# Editing a minibinder against a DUF3135 domain-containing protein

The target is a DUF3135 domain-containing protein from Betaproteobacteria.

Target sequence: MPSFDFDAWRDLAARDPAEYFRQRERLLAAFIAERPEAEADLRALQSQIDQVRALAGSPAQAARELARMLGERLEALTGYMRQLDRQVNVLHLAAQRLHPGPN

Starting binder sequence: MREALKNAKFISSQIEFLQVFASDAQGFVAKAIQIADDDELDELEELAGQFAAAAKEIKRKKKKFEKIVEKLEETIEALEDAEDDDN

All structures here are computed, so every effect on binding is a prediction rather than a measurement.

## Step 1. K31I/A78N

In the starting binder, the first template, K31 of helix 1 rests on target P17, and A78 of helix 2 grazes target A95 and H99. Binding-wise, the K31I/A78N variant is predicted to be improved, and it becomes the template.

I31 contacts target A13, P17, Y20 and F21, while N78 only brushes H99. A branched hydrocarbon probably suits this nonpolar patch better than lysine does, although the edits are not tested separately.

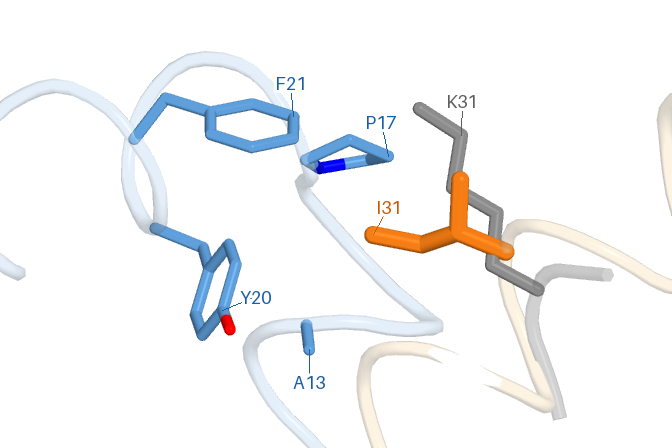
K31I beside target A13, P17, Y20 and F21, with the old side chain gray, the new one orange and target residues blue. Dashes in these pictures mark polar contacts in a single prediction; the text goes by what most predictions agree on, which may be fewer bonds.

## Step 2. F21M/A22N

In binder helix 1, F21 sits among target L45, I49, L66, M69 and L70, and A22 just reaches L70. When F21M/A22N is compared with the template, its predicted binding is worse, and the edits are dropped.

M21 loses target L45 and L66, while N22 settles against L70. Flexible methionine may fill this hydrophobic pocket less well than a ring, and an amide is a poor partner for leucine.

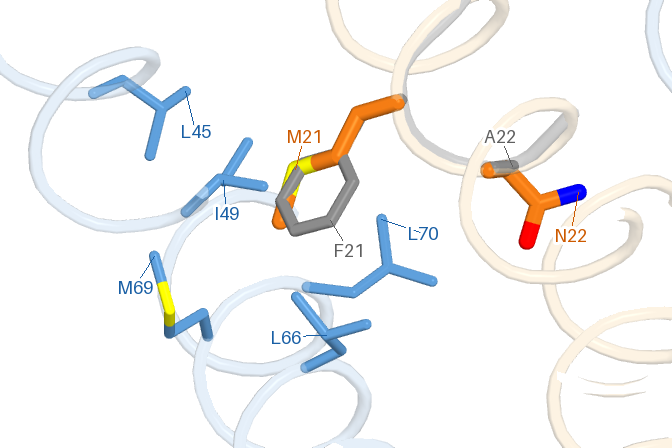
F21M/A22N with target L45, I49, L66, M69 and L70.

## Step 3. M1E/A82N

The binder's N-terminal M1 lies on target L91, and A82, late in helix 2, meets target L98 and H99. Our model suggests that M1E/A82N hinders recognition of the target, so the template stands.

E1 scarcely reaches target L91, whereas N82 keeps alanine's partners and adds a hydrogen bond to H99. That bond may not repay the lost nonpolar contact or the cost of stripping water from an amide.

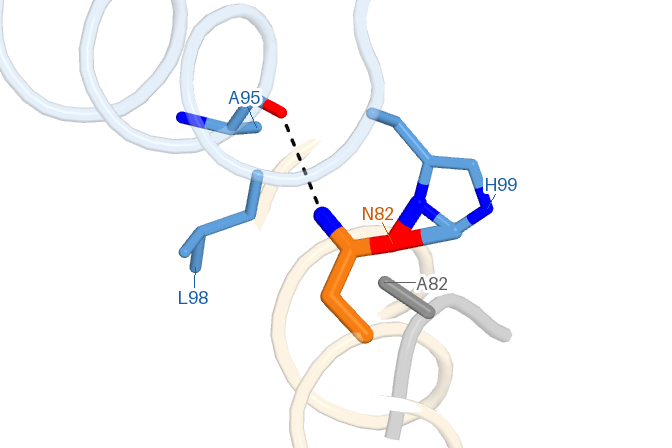
A82N with target A95, L98 and H99.

## Step 4. E16D/N78A

Binder E16, in helix 1, touches target F31 and forms a salt bridge with R35; binder N78 skims target H99. In modeled binding, E16D/N78A is impaired and is not kept.

D16 retains both interactions, and A78 grazes target A95. Elsewhere, binder D24 loses a hydrogen bond to target W9. The shorter acid may hold the salt bridge less comfortably, but the contacts offer no clear explanation.

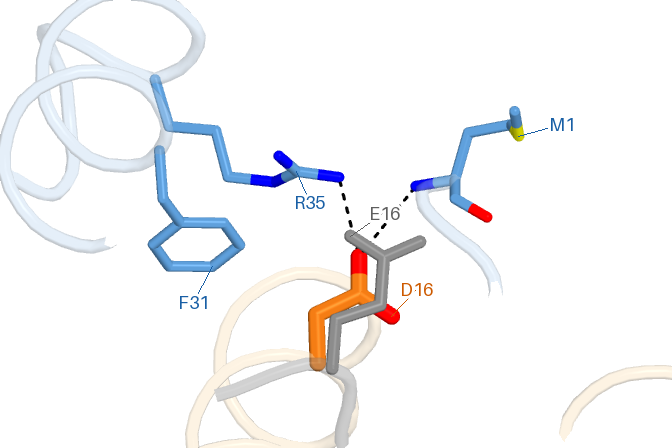
E16D with target M1, F31 and R35.

## Step 5. Q26W/A82L

Binder Q26, in helix 1, leans on target R10, and binder A82 on target L98 and H99. Set against the template, Q26W/A82L is computed to bind worse and is discarded.

W26 adds target F6, while L82 finds no new partner. Nearby, binder D24 loses its bond to target W9, and binder I31 leaves target Y20, so the bulky indole may disturb its neighbors.

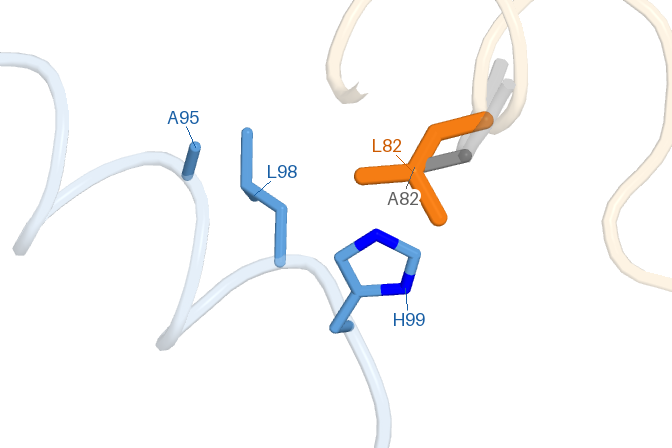
A82L with target A95, L98 and H99.

## Step 6. F10L/E40Q

Binder F10, in helix 1, contacts target A38 and Y80. Binder E40, in helix 2, hydrogen-bonds to target S58 and touches A60. The model suggests that F10L/E40Q hinders recognition, and neither edit is retained.

L10 meets target E37 and A38 but not Y80, and Q40 keeps only a faint touch on target S58 and A60. Losing either the aromatic pairing or the carboxylate's hydrogen bond could be responsible.

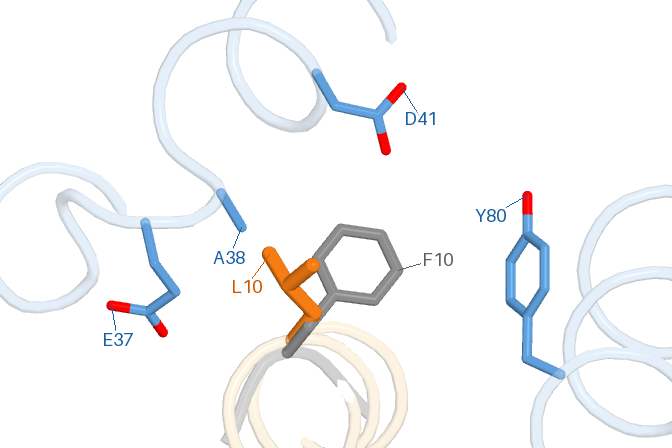
F10L with target E37, A38, D41 and Y80.

## Step 7. L47Y/D81N

In binder helix 2, L47 lies against target A63 and R64, and D81 hardly reaches target H99. Predicted binding is impaired for L47Y/D81N, leaving the template in place.

Y47 adds target A67, and N81 has no lasting contact. Farther away, binder F17 loses target I32 and Q46. A large ring against this alanine-rich surface may shift how the binder sits.

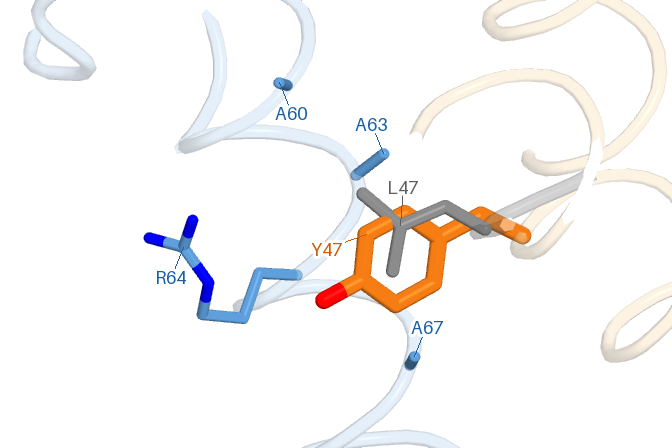
L47Y with target A60, A63, R64 and A67.

## Step 8. G27L/E43D

Binder G27, in helix 1, makes only glancing contact with target R10 and A13. Binder E43, in helix 2, lies along target R64 in a salt bridge. Compared with the template, G27L/E43D is predicted to bind better, and it becomes the new template.

L27 engages target F4, F6, W9, R10 and Y20, while D43 keeps the salt bridge with less packing. Leucine plausibly fills a vacant aromatic hollow, and it also favors a helix more than glycine does. The gain nevertheless belongs to the pair, since neither edit is isolated.

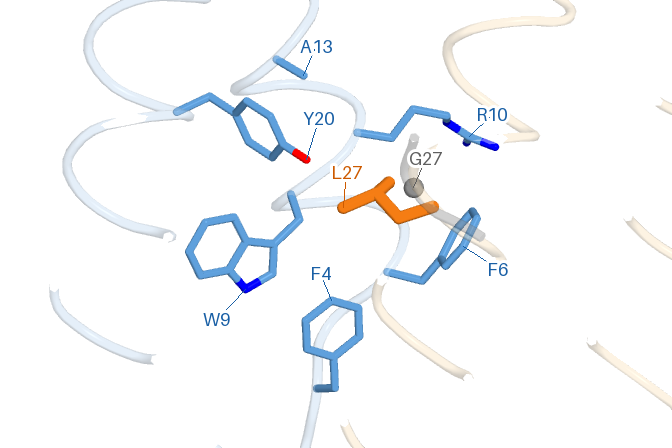
G27L with target F4, F6, W9, R10, A13 and Y20.

## Step 9. F10I/I11Y

Binder F10 touches target A38 and Y80, and its neighbor I11 touches target Y80, M81 and L84. Our model suggests that F10I/I11Y has little effect on recognition, so the template is retained.

I10 contacts only target E37, and Y11 keeps target Y80 and L84 but loses M81. The new ring beside Y80 may make up for the one removed.

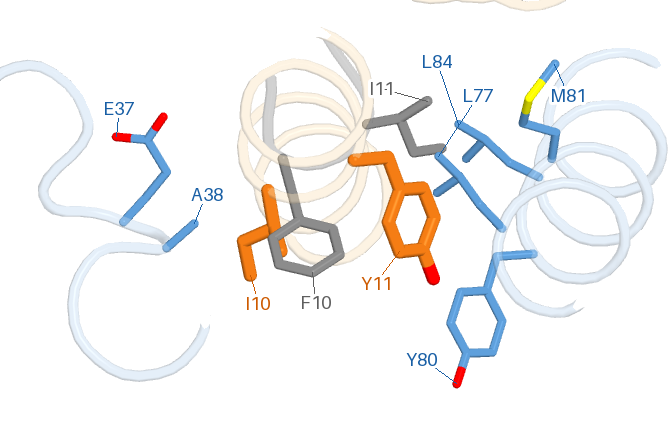
F10I/I11Y with target E37, A38, Y80, M81 and L84.

## Step 10. F17Q/F65H

Binder F17, in helix 1, nestles among target F31, I32, L42, L45, Q46 and I49. Binder F65, in helix 2, covers target M81 and L84. Binding-wise, F17Q/F65H is predicted to be about unchanged, and it is not adopted.

Q17 trades the pocket for a hydrogen bond to target R73, and H65 only grazes the former partners of F65. The new bond may compensate in part, but the contacts do not explain why so much lost packing is tolerated.

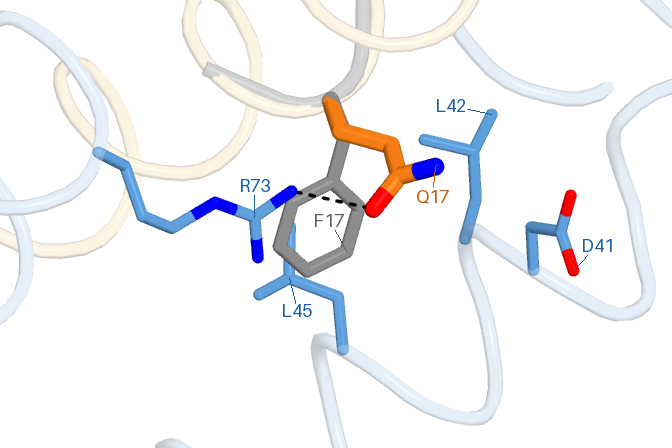
F17Q with target D41, L42, L45 and R73, the old binder overlaid on the new pose.

## Step 11. D24L/A25S

In binder helix 1, D24 forms salt bridges with target R24 and R53, while A25 has no stable partner. Weighed against the template, D24L/A25S has far worse predicted binding and is rejected.

L24 touches target F4, R24 and L28, and S25 brushes target L66. The likeliest cause is that both arginines lose their counter-charge, which nonpolar contact cannot replace. Serine may also weaken the helix.

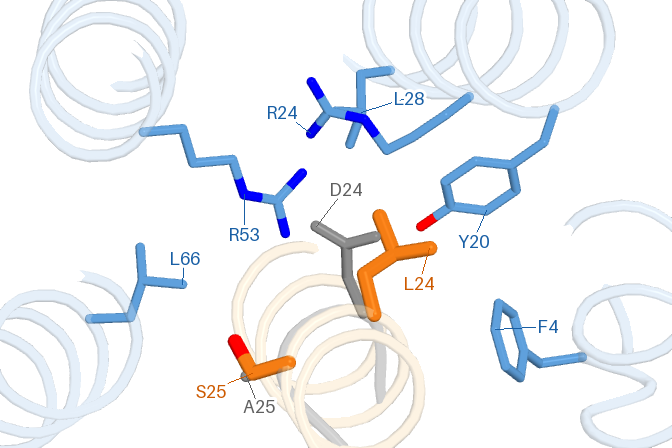
D24L/A25S with target F4, R24, L28, R53 and L66.

## Step 12. S23F/E40Y

Binder S23, in helix 1, rests on target F4, and binder E40 bonds to target S58 and touches A60. Modeling suggests that S23F/E40Y hinders recognition, so both edits are left behind.

F23 reaches target F4, L27 and L28, while Y40 keeps target A60 without the hydrogen bond. That bond also disappears in step 6, hinting that it matters, though a second edit clouds each case.

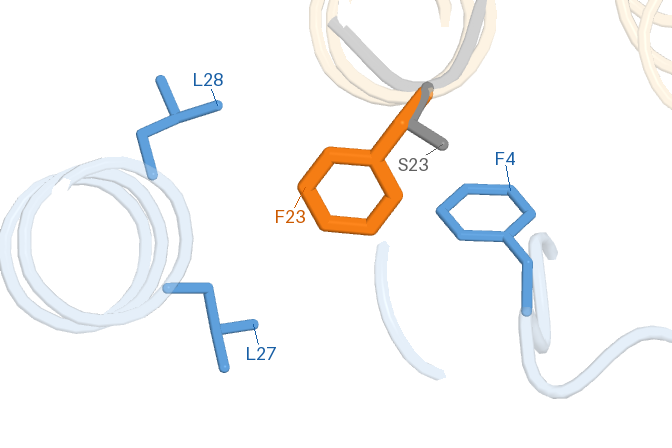
S23F with target F4, L27 and L28, the old binder overlaid on the new pose.

## Step 13. Q14E/F17Y

In binder helix 1, Q14 hydrogen-bonds to target D41 and R73, and F17 occupies the pocket around target L42 and L45. Computed binding is impaired for Q14E/F17Y, and the template stays.

E14 forms a salt bridge with target R73 but loses D41, and Y17 keeps only target L42 and L45. An amide can both donate and accept hydrogen bonds, whereas a carboxylate probably repels D41. Tyrosine's hydroxyl may also be awkward to bury.

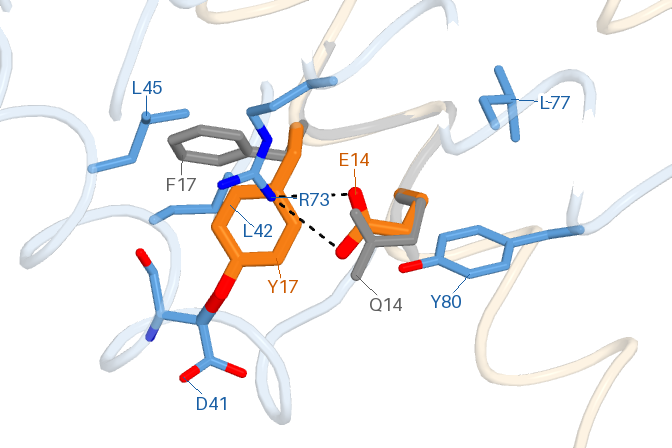
Q14E/F17Y with target D41, L42, L45 and R73, the old binder overlaid on the new pose.

## Step 14. F10L/I11D

Binder F10 lies against target A38 and Y80, and binder I11 against target Y80, M81 and L84. Relative to the template, F10L/I11D is predicted to bind far worse and is set aside.

L10 contacts target E37 and A38. D11 hydrogen-bonds to target Y80 but abandons M81 and L84. Because F10L accompanies a smaller setback in step 6, the charge placed on this hydrophobic surface is the stronger suspect.

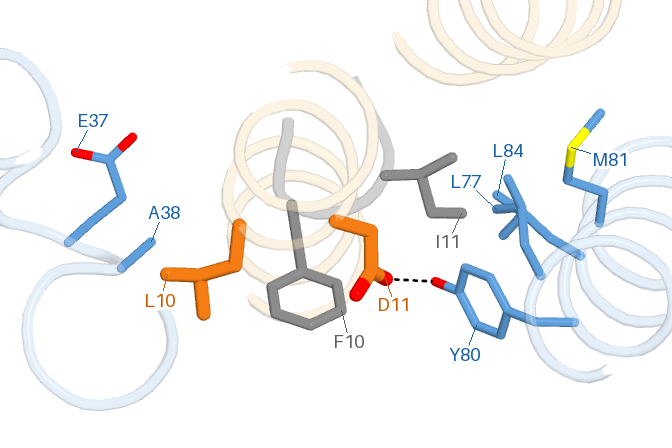
F10L/I11D with target E37, A38, Y80, M81 and L84.

## Step 15. E16M/I68F

Binder E16 pairs with target R35 and touches F31, while I68 of binder helix 2 meets target M81, L84 and D85. Our model suggests that E16M/I68F hinders recognition, and it goes no further.

M16 keeps target F31 but cannot form the salt bridge. F68 gains no partners, and nearby binder F65 loses target M81. Lost charge pairing, crowding or both may account for the result.

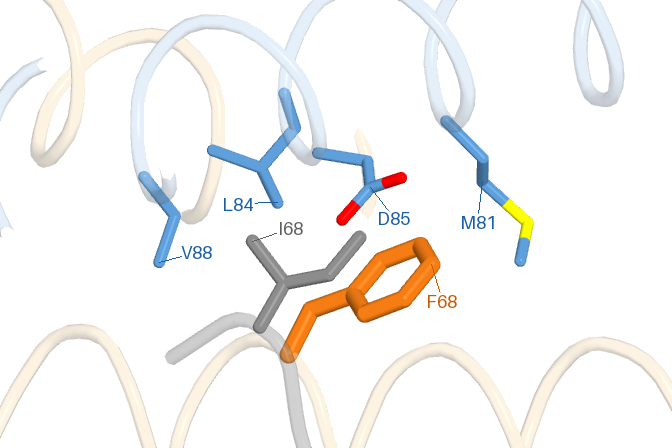
I68F with target M81, L84, D85 and V88.

## Step 16. F10E/Q26L

Binder F10 spans target A38 and Y80, and binder Q26 now only skims target F6. In predicted binding, F10E/Q26L is impaired, so the template holds.

E10 makes no persistent contact, L26 meets target F4, and binder Q14 loses its bond to target D41. An acid at position 10 is plausibly repelled by target E37 and D41.

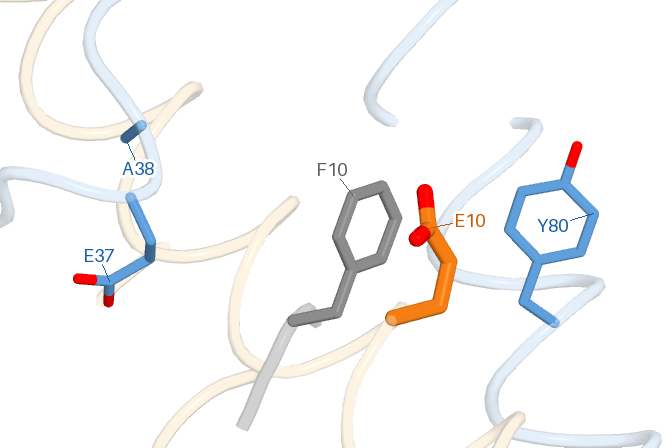
F10E with target E37, A38 and Y80.

## Step 17. F17I/L47P

Binder F17 fills its largely nonpolar pocket, and binder L47 rests on target A63 and R64. Judged against the template, F17I/L47P is expected to bind worse and is not carried forward.

I17 contacts only target D41 and L42, and P47 only target A63. Since step 10 tolerates loss of the pocket contacts, distortion of helix 2 by proline is a likely contributor.

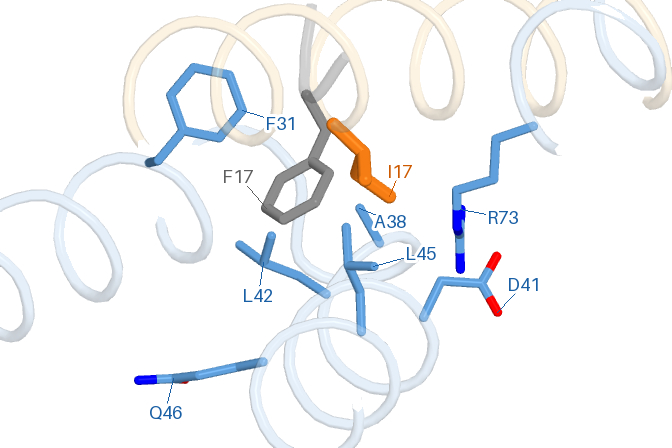
F17I with target F31, D41, L42, L45 and Q46.

## The resulting design and what the target favors

The best design is the template from step 8, carrying G27L/K31I/E43D/A78N. It is predicted to bind far better than the starting binder, and its interface is modeled with confidence.

Final binder sequence: MREALKNAKFISSQIEFLQVFASDAQLFVAIAIQIADDDELDDLEELAGQFAAAAKEIKRKKKKFEKIVEKLEETIENLEDAEDDDN

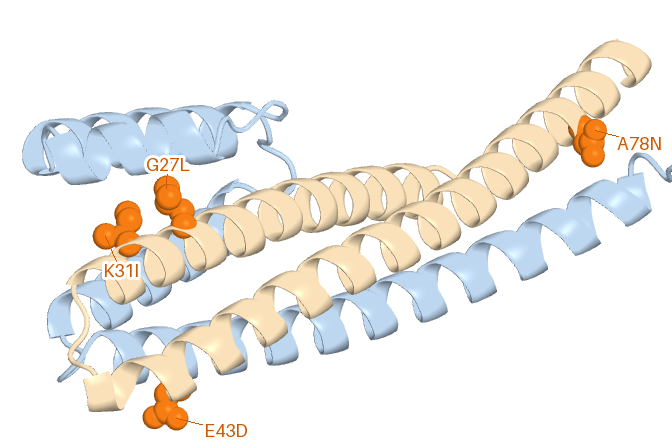
The whole final complex, with the target pale blue, the binder pale orange and the side chains that differ from the start as orange spheres.

Because the edits come in pairs, preferences at single positions are inferences. The predictions favor aliphatic side chains at binder positions 27 and 31, in and beside the target's aromatic patch of F4, F6, W9 and Y20. They also favor phenylalanine at 21, a hydrophobic or aromatic residue at 11, leucine at 47, isoleucine at 68 and a small residue at 82. Binder F17 makes extensive contacts yet appears replaceable in at least one combination.

Around this nonpolar core, the predictions favor matched polar groups on the binder: aspartate at 24 for target R24 and R53, glutamate at 16 for target R35, glutamine at 14 for target D41 and R73, and acids at 40 and 43 for target S58 and R64.

They weigh most heavily against variants that remove the acid at binder position 24 or introduce one at 11. They also disfavor designs with acids at 10 or 14, tyrosine or proline at 47, or added bulk where the surfaces already meet.